The starting design is a 67-residue helical minibinder that lays its third helix across strands and loops of the target, a DUF371 domain-containing protein from Salarchaeum.

Target: MEEVVHARGHENVSAEHASTFEVTTDDYLTPAGDCILAIDADRAPSDFSREFVDACQDTDSTITVVLETPDERVTITGSGHPDLAFENQRGHVGRTSTYVDDRTIMVDADAAAADLPRDFVTSLADGAPLTMALRVE

Starting binder: QKERRKESQEKLRFLFENFDKFDPDTQEELLRALELSKKANSVEEQEELEDVVDELYSTYVNRLLAQ

Along helix 3, binder E55 forms salt bridges with the target's R95 and R103, while binder S58 and N62 hydrogen bond to the target loop spanning T30 to D34. Helix 2 adds contacts with target Y99 and R103, and the binder's loop residue D23 pairs with target R90. All structures and binding outcomes here are computed predictions, with no experimental measurement behind them. Each mutation changes the binder and is judged against the template, the best design so far.

Does the binder bind the target better with R32E?

Prediction: No, about the same. R32, on helix 2, only grazes the target's Y99 and D101, and glutamate makes no lasting contact. Tolerance of a full charge reversal suggests that the arginine's charge contributes little here. The starting design remains the template.

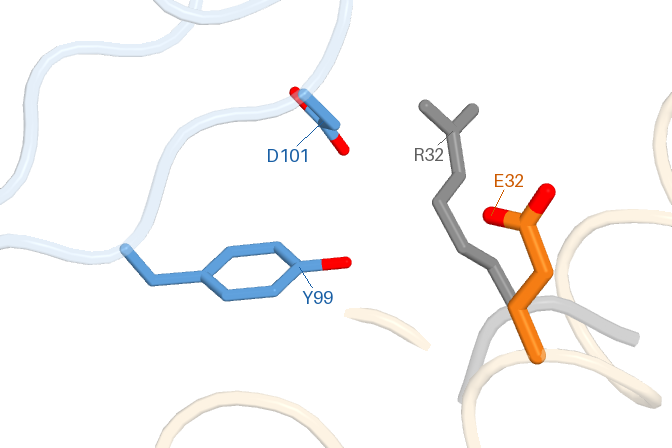
R32E near target Y99 and D101, with the old side chain in gray, the new one in orange and target residues in blue. Here and below, any dashes link polar atoms that lie close in one sampled model; the discussion ignores those that don't recur across predictions.

Is the V52G mutant likely to gain or lose affinity?

Prediction: Likely neither. Valine on helix 3 rests against target Y99, whereas glycine hardly reaches Y99 or R95. Binder E29 loses its salt bridge to target R103, but binder R32 gains one to target D102, and such exchanges may offset the lost packing. The valine stays.

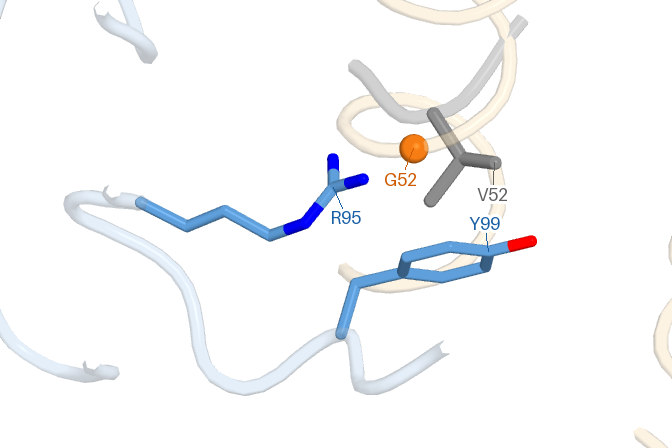
V52G with target R95 and Y99.

Is the N62L mutant worse at binding than the template?

Prediction: Yes, far worse. N62, late in helix 3, hydrogen bonds to target T30, including its backbone, and nestles against target A32 and G33. With leucine, the binder cannot be placed on the target with any confidence. Leucine is similar in size but has no polar amide, so those hydrogen bonds probably anchor the helix to this loop.

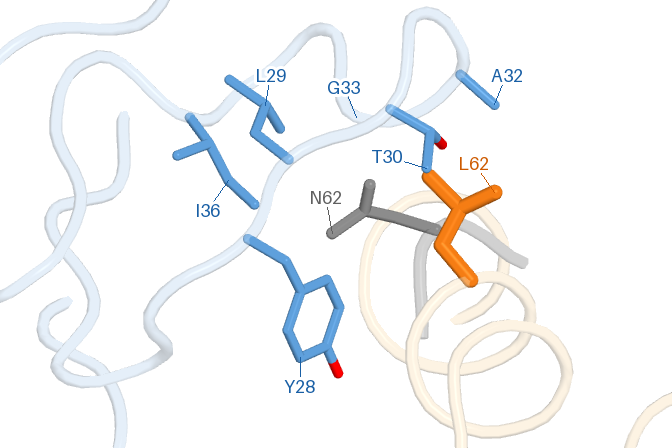
N62L with target Y28, L29, T30, A32, G33 and I36.

Is D51S worth synthesizing if the goal is tighter binding?

Prediction: Probably not, as binding looks unchanged. Aspartate on helix 3 leans against target S19, and serine hydrogen bonds to it instead. One modest contact seems to stand in for another, and D51 is retained.

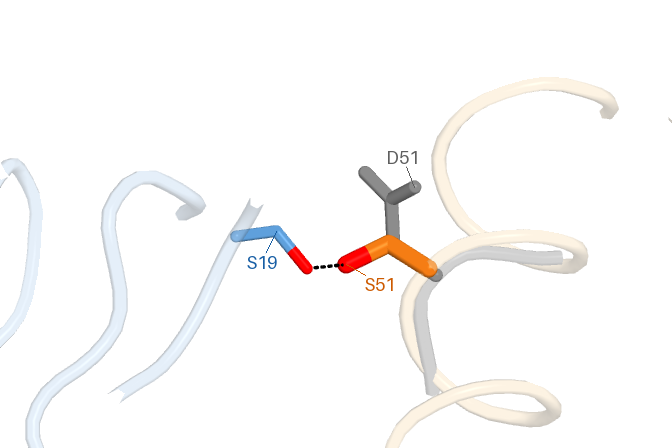
D51S beside target S19.

Does D23Y hurt or help binding?

Prediction: Neither. The binder's loop trades a salt bridge with target R90 for a tyrosine ring lying against that arginine. Nearby binder D25 picks up a salt bridge to R90, which may explain why the charge is not missed. The template is unchanged.

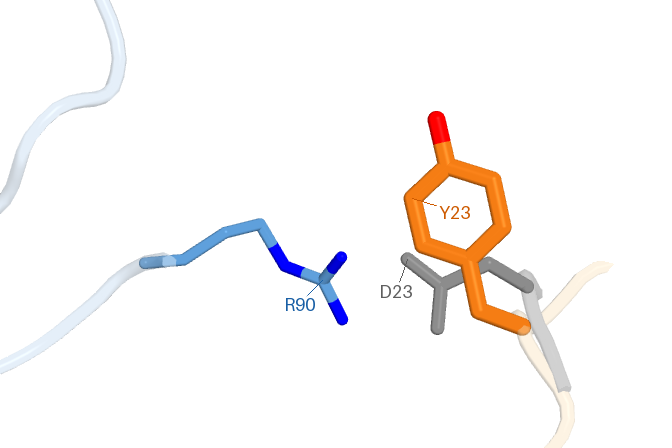
D23Y beside target R90.

Does S58A improve, impair or maintain binding?

Prediction: It likely maintains it. Serine on helix 3 hydrogen bonds to target D34 and to the backbone of target A32 and D34, while alanine only brushes this loop and target H17. The serine is kept, but its bonds appear dispensable, perhaps because they do little more than replace bonds to water.

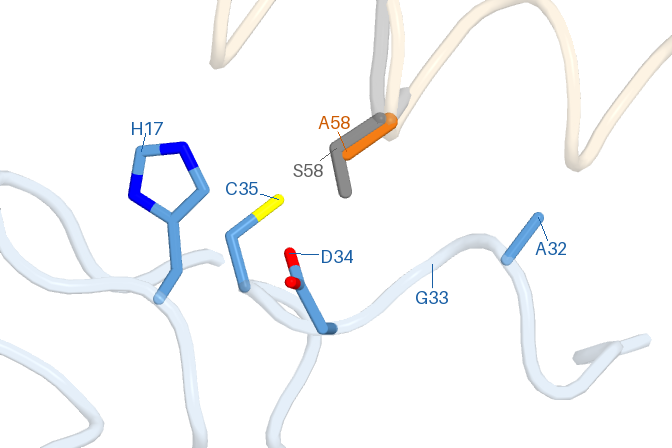
S58A with target H17, A32, G33, D34 and C35.

Does E55D give tighter binding?

Prediction: Yes, it binds better. Aspartate, in the middle of helix 3, preserves the salt bridges to target R95 and R103 and adds a hydrogen bond to target T20, although it lies near the target's acidic E22 and D101. Binder T59 also gains a hydrogen bond to target R103, and binder R63 a salt bridge to target D26. The shorter side chain may let the helix settle more snugly while supplying the same charge. The E55D mutant becomes the template.

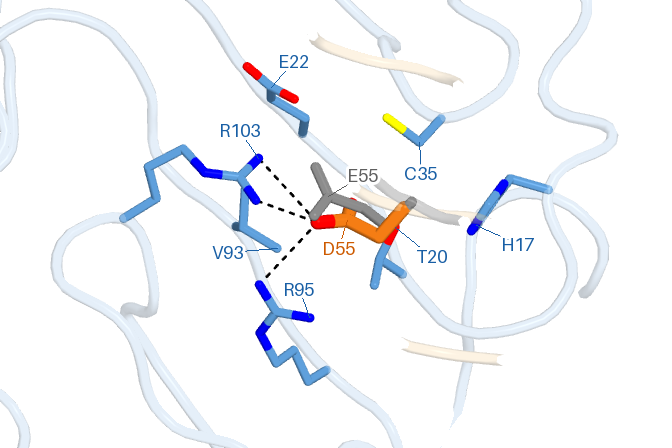
E55D with target H17, T20, E22, C35, V93, R95 and R103.

Should D51T be expected to raise or lower affinity?

Prediction: It is likely to lower it sharply. Threonine retains only a faint contact with target S19, and binder S58 loses its packing against target C35. Serine is tolerated here, albeit on the earlier template, so loss of charge alone is an unlikely cause. Threonine's branching next to the backbone may fit this helical position poorly.

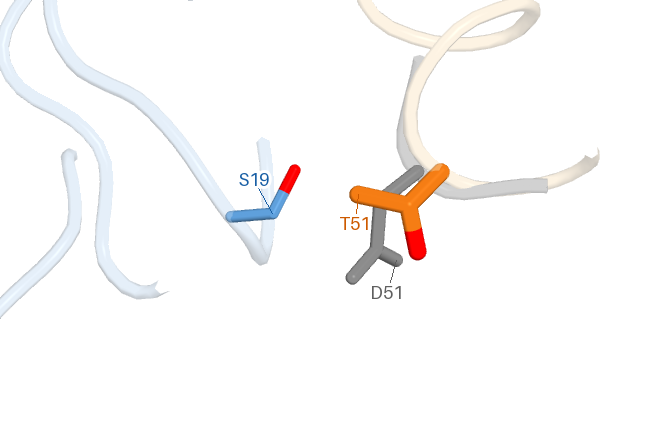
D51T beside target S19.

Does the E29M mutant bind less well than the template?

Prediction: No, it is equivalent. Glutamate on helix 2 sits near the like charges of target D101 and D102, while methionine lies against target D101 and R103. Removing the apparent repulsion brings no net gain, possibly because an acid here can also reach R103, as it does in the starting design. E29 stays.

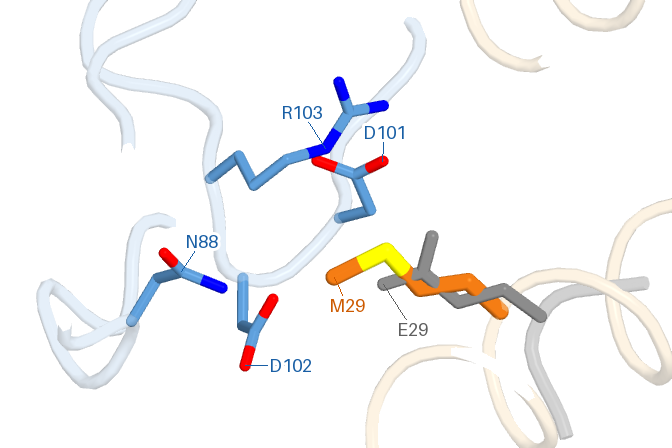
E29M with target N88, D101, D102 and R103.

Would E48L be worth making in pursuit of higher affinity?

Prediction: Yes, it likely binds far better. In this template E48, early in helix 3, only skims target Y99, and leucine is just as lightly engaged with target S97 and Y99. Elsewhere, binder D55 is no longer close to the like charge of target D101, but binder R63 loses its salt bridge to target D26. These contacts do not explain so large a gain. Leucine may stabilize the helix or remove an unhelpful charge near an acidic stretch of the target. The template is now E48L/E55D.

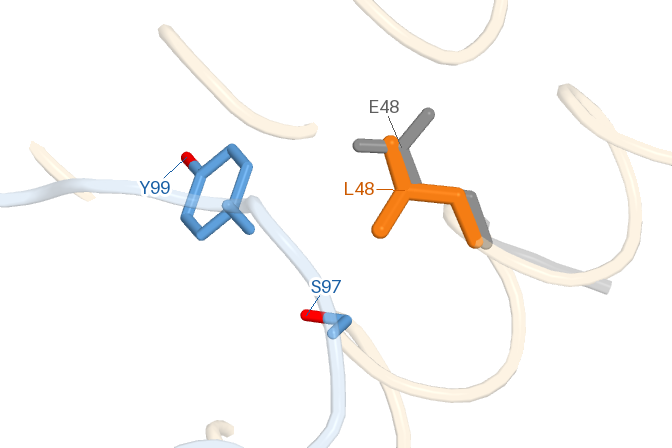
E48L near target S97 and Y99.

Does D54N help binding or hurt it?

Prediction: It hurts considerably. At this helix 3 position, both aspartate and asparagine make only glancing contact with target H17, and binder D55 again lies near target D101. The contacts say little about the size of the loss. Since the two side chains have nearly the same shape, the negative charge may be what matters.

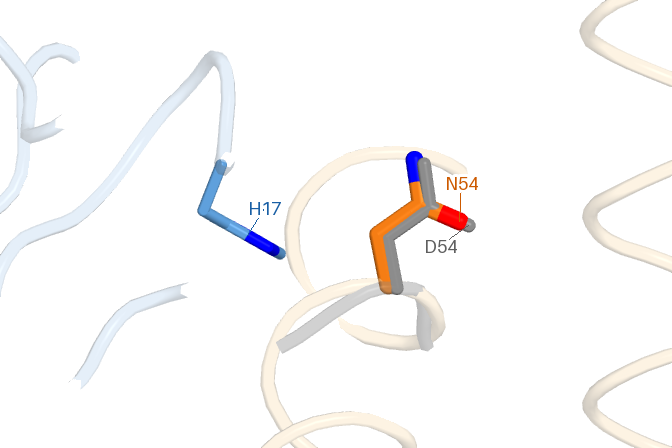
D54N near target H17.

Is binding improved, impaired or maintained by T59W?

Prediction: It is likely much impaired. Threonine on helix 3 hydrogen bonds to target E22 and R103, whereas tryptophan merely lies against R103. Also lost are the salt bridge from binder E29 to target R103 and the hydrogen bond from binder D55 to target T20. The bulky ring probably disrupts a closely fitted polar network.

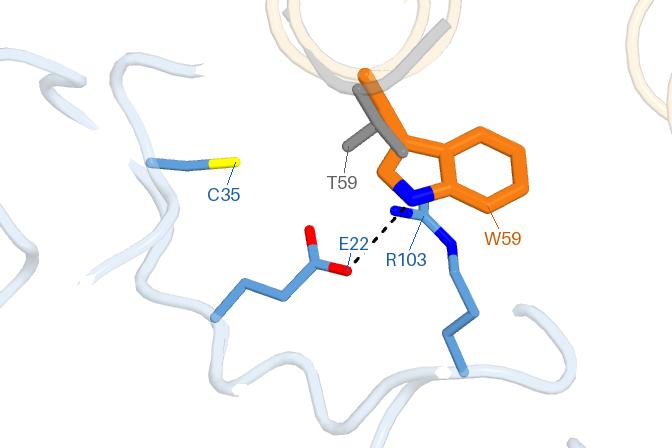
T59W with target E22, C35 and R103.

Does the binder hold the target more tightly with R32F?

Prediction: No, it binds far worse. Phenylalanine on helix 2 settles against target Y99, which arginine only grazes, and binder R63 gains contact with target Y28. Added contacts do not account for a loss. Given that glutamate is tolerated on the starting design, this peripheral position may simply suit a flexible polar side chain better than an aromatic ring.

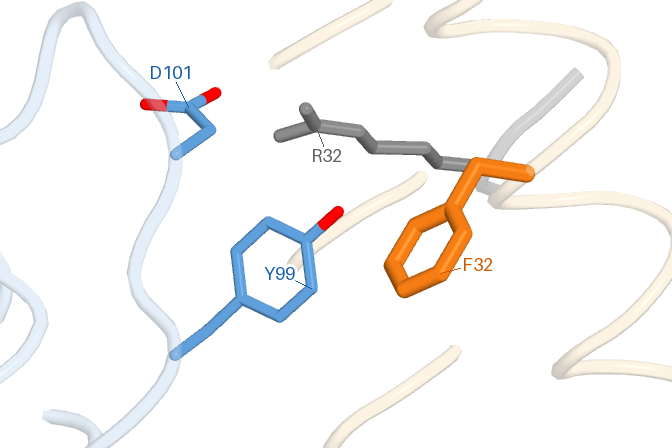
R32F with target Y99 and D101.

Is the Y60H mutant likely to gain affinity or lose it?

Prediction: Likely to lose it. Tyrosine on helix 3 has only a marginal contact with target R103, and histidine a marginal one with target R90. However, binder T59 loses its hydrogen bond to R103, and binder N62 its packing against target A32. The tyrosine may act indirectly by holding these neighbors in position.

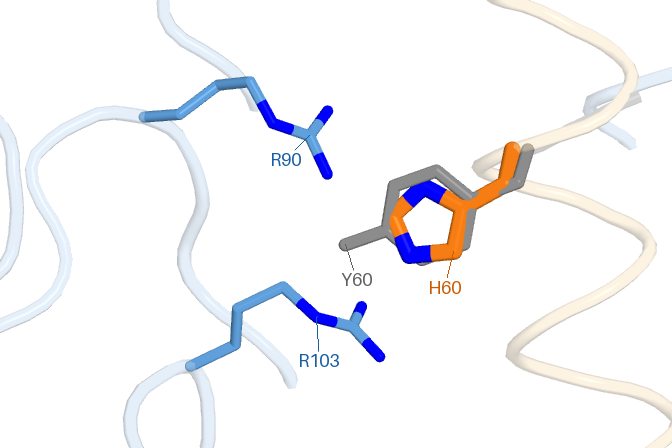
Y60H near target R90 and R103.

Is A66F a weaker binder than the template?

Prediction: Yes, much weaker. Alanine at the end of helix 3 sits against target Y28, and phenylalanine reaches both Y28 and target T30. Meanwhile, binder N62 loses contact with target A32 and G33, and binder S58 loses its bond to the backbone of that alanine. The large ring seems to lever the helix away from the loop.

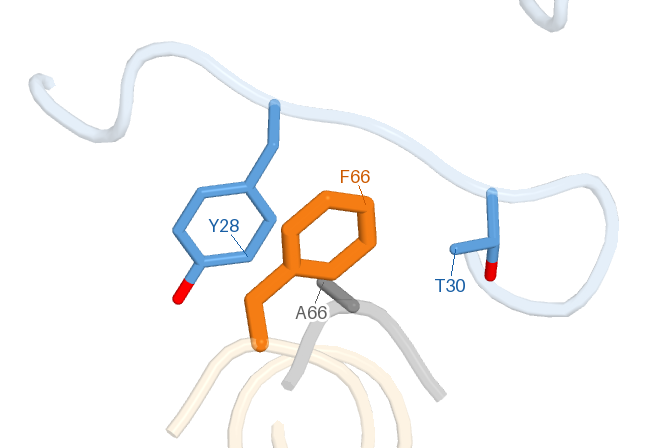
A66F with target Y28 and T30.

If tighter binding is the aim, does R63E merit synthesis?

Prediction: Yes, it likely binds better. R63, on helix 3, presses against target R90, bringing positive charges together. Glutamate turns that encounter into a salt bridge and also rests against target Y28, while binder D23 regains its own salt bridge to R90. Replacing repulsion with attraction is the likely source of the gain. The template becomes E48L/E55D/R63E.

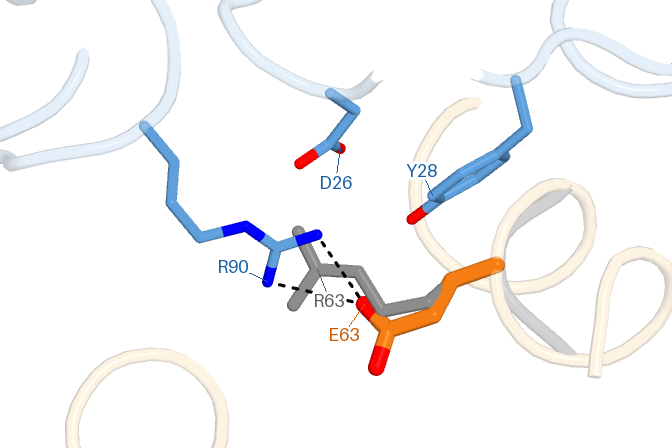
R63E with target D26, Y28 and R90.

Does L56E work for or against binding?

Prediction: Strongly against. Leucine on helix 3 scarcely meets target R103, and glutamate ends up near the like charge of target D101. Binder E29 loses its salt bridge and packing with R103, and binder R32 leaves target Y99. Repulsion is a plausible cause, perhaps compounded by the loss of hydrophobic support between the binder's helices.

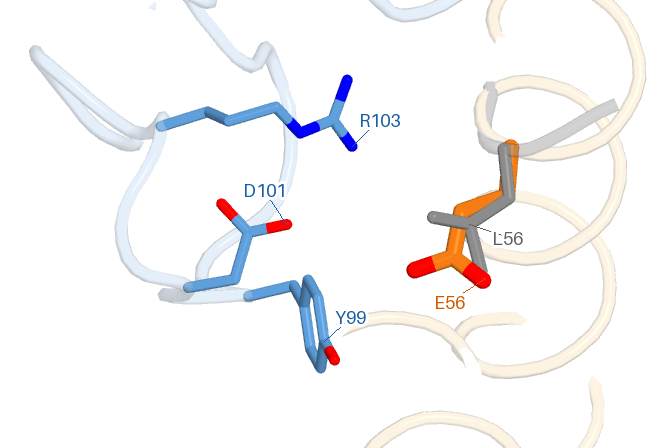
L56E with target Y99, D101 and R103.

Will D54L improve binding, impair it or leave it as it is?

Prediction: It likely impairs it severely. Leucine, like aspartate, makes little contact with target H17. Small contacts shift elsewhere, with binder R32 leaving target Y99 and binder S58 losing its bond to the backbone of target A32, but none clearly explains the drop. Asparagine and leucine both remove the charge and both fare badly, which suggests a role for the acid that direct contacts do not reveal.

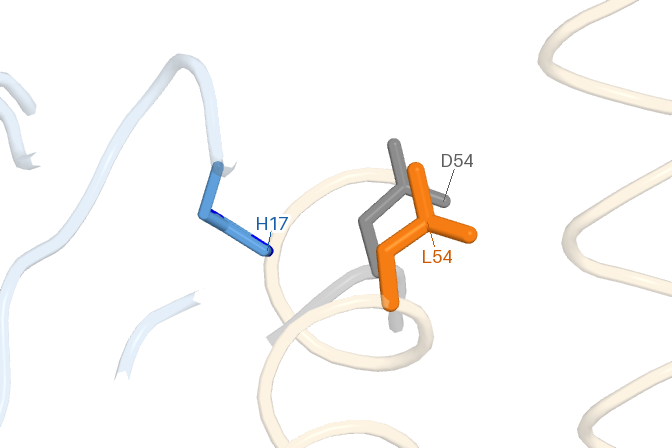
D54L near target H17.

The best design overall is E48L/E55D/R63E, which has a confidently modelled interface and is predicted to bind far better than the starting design.

Final binder: QKERRKESQEKLRFLFENFDKFDPDTQEELLRALELSKKANSVEEQELLEDVVDDLYSTYVNELLAQ

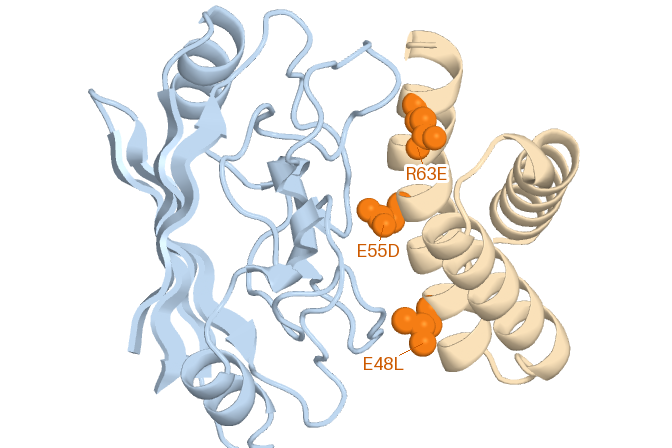
The final complex, with the target in pale blue, the binder in pale orange and the side chains changed by E48L/E55D/R63E as orange spheres.

For this target, the predictions favor a helix with a compact polar core of contacts. Aspartate at binder position 55 serves target T20, R95 and R103 better than glutamate does. Threonine at 59 links target E22 and R103, and asparagine at 62 grips the loop around target T30. An acid at 63 complements target R90, and a small residue at 66 fits against target Y28.

Around that core, the predictions favor leucine at binder position 48, along with keeping D54, L56 and Y60, even though all of these touch the target only lightly. Binder positions 23, 29, 52 and 58 each accept the one alternative tried, position 32 accepts glutamate, and position 51 accepts serine, all without predicted benefit.

The changes to avoid are large aromatic rings at binder positions 32, 59 and 66, leucine at 62, threonine at 51, histidine at 60, a neutral residue at 54, and an acid at 56 beside target D101. In these models, extra contact is of little use when it disturbs the polar contacts along helix 3.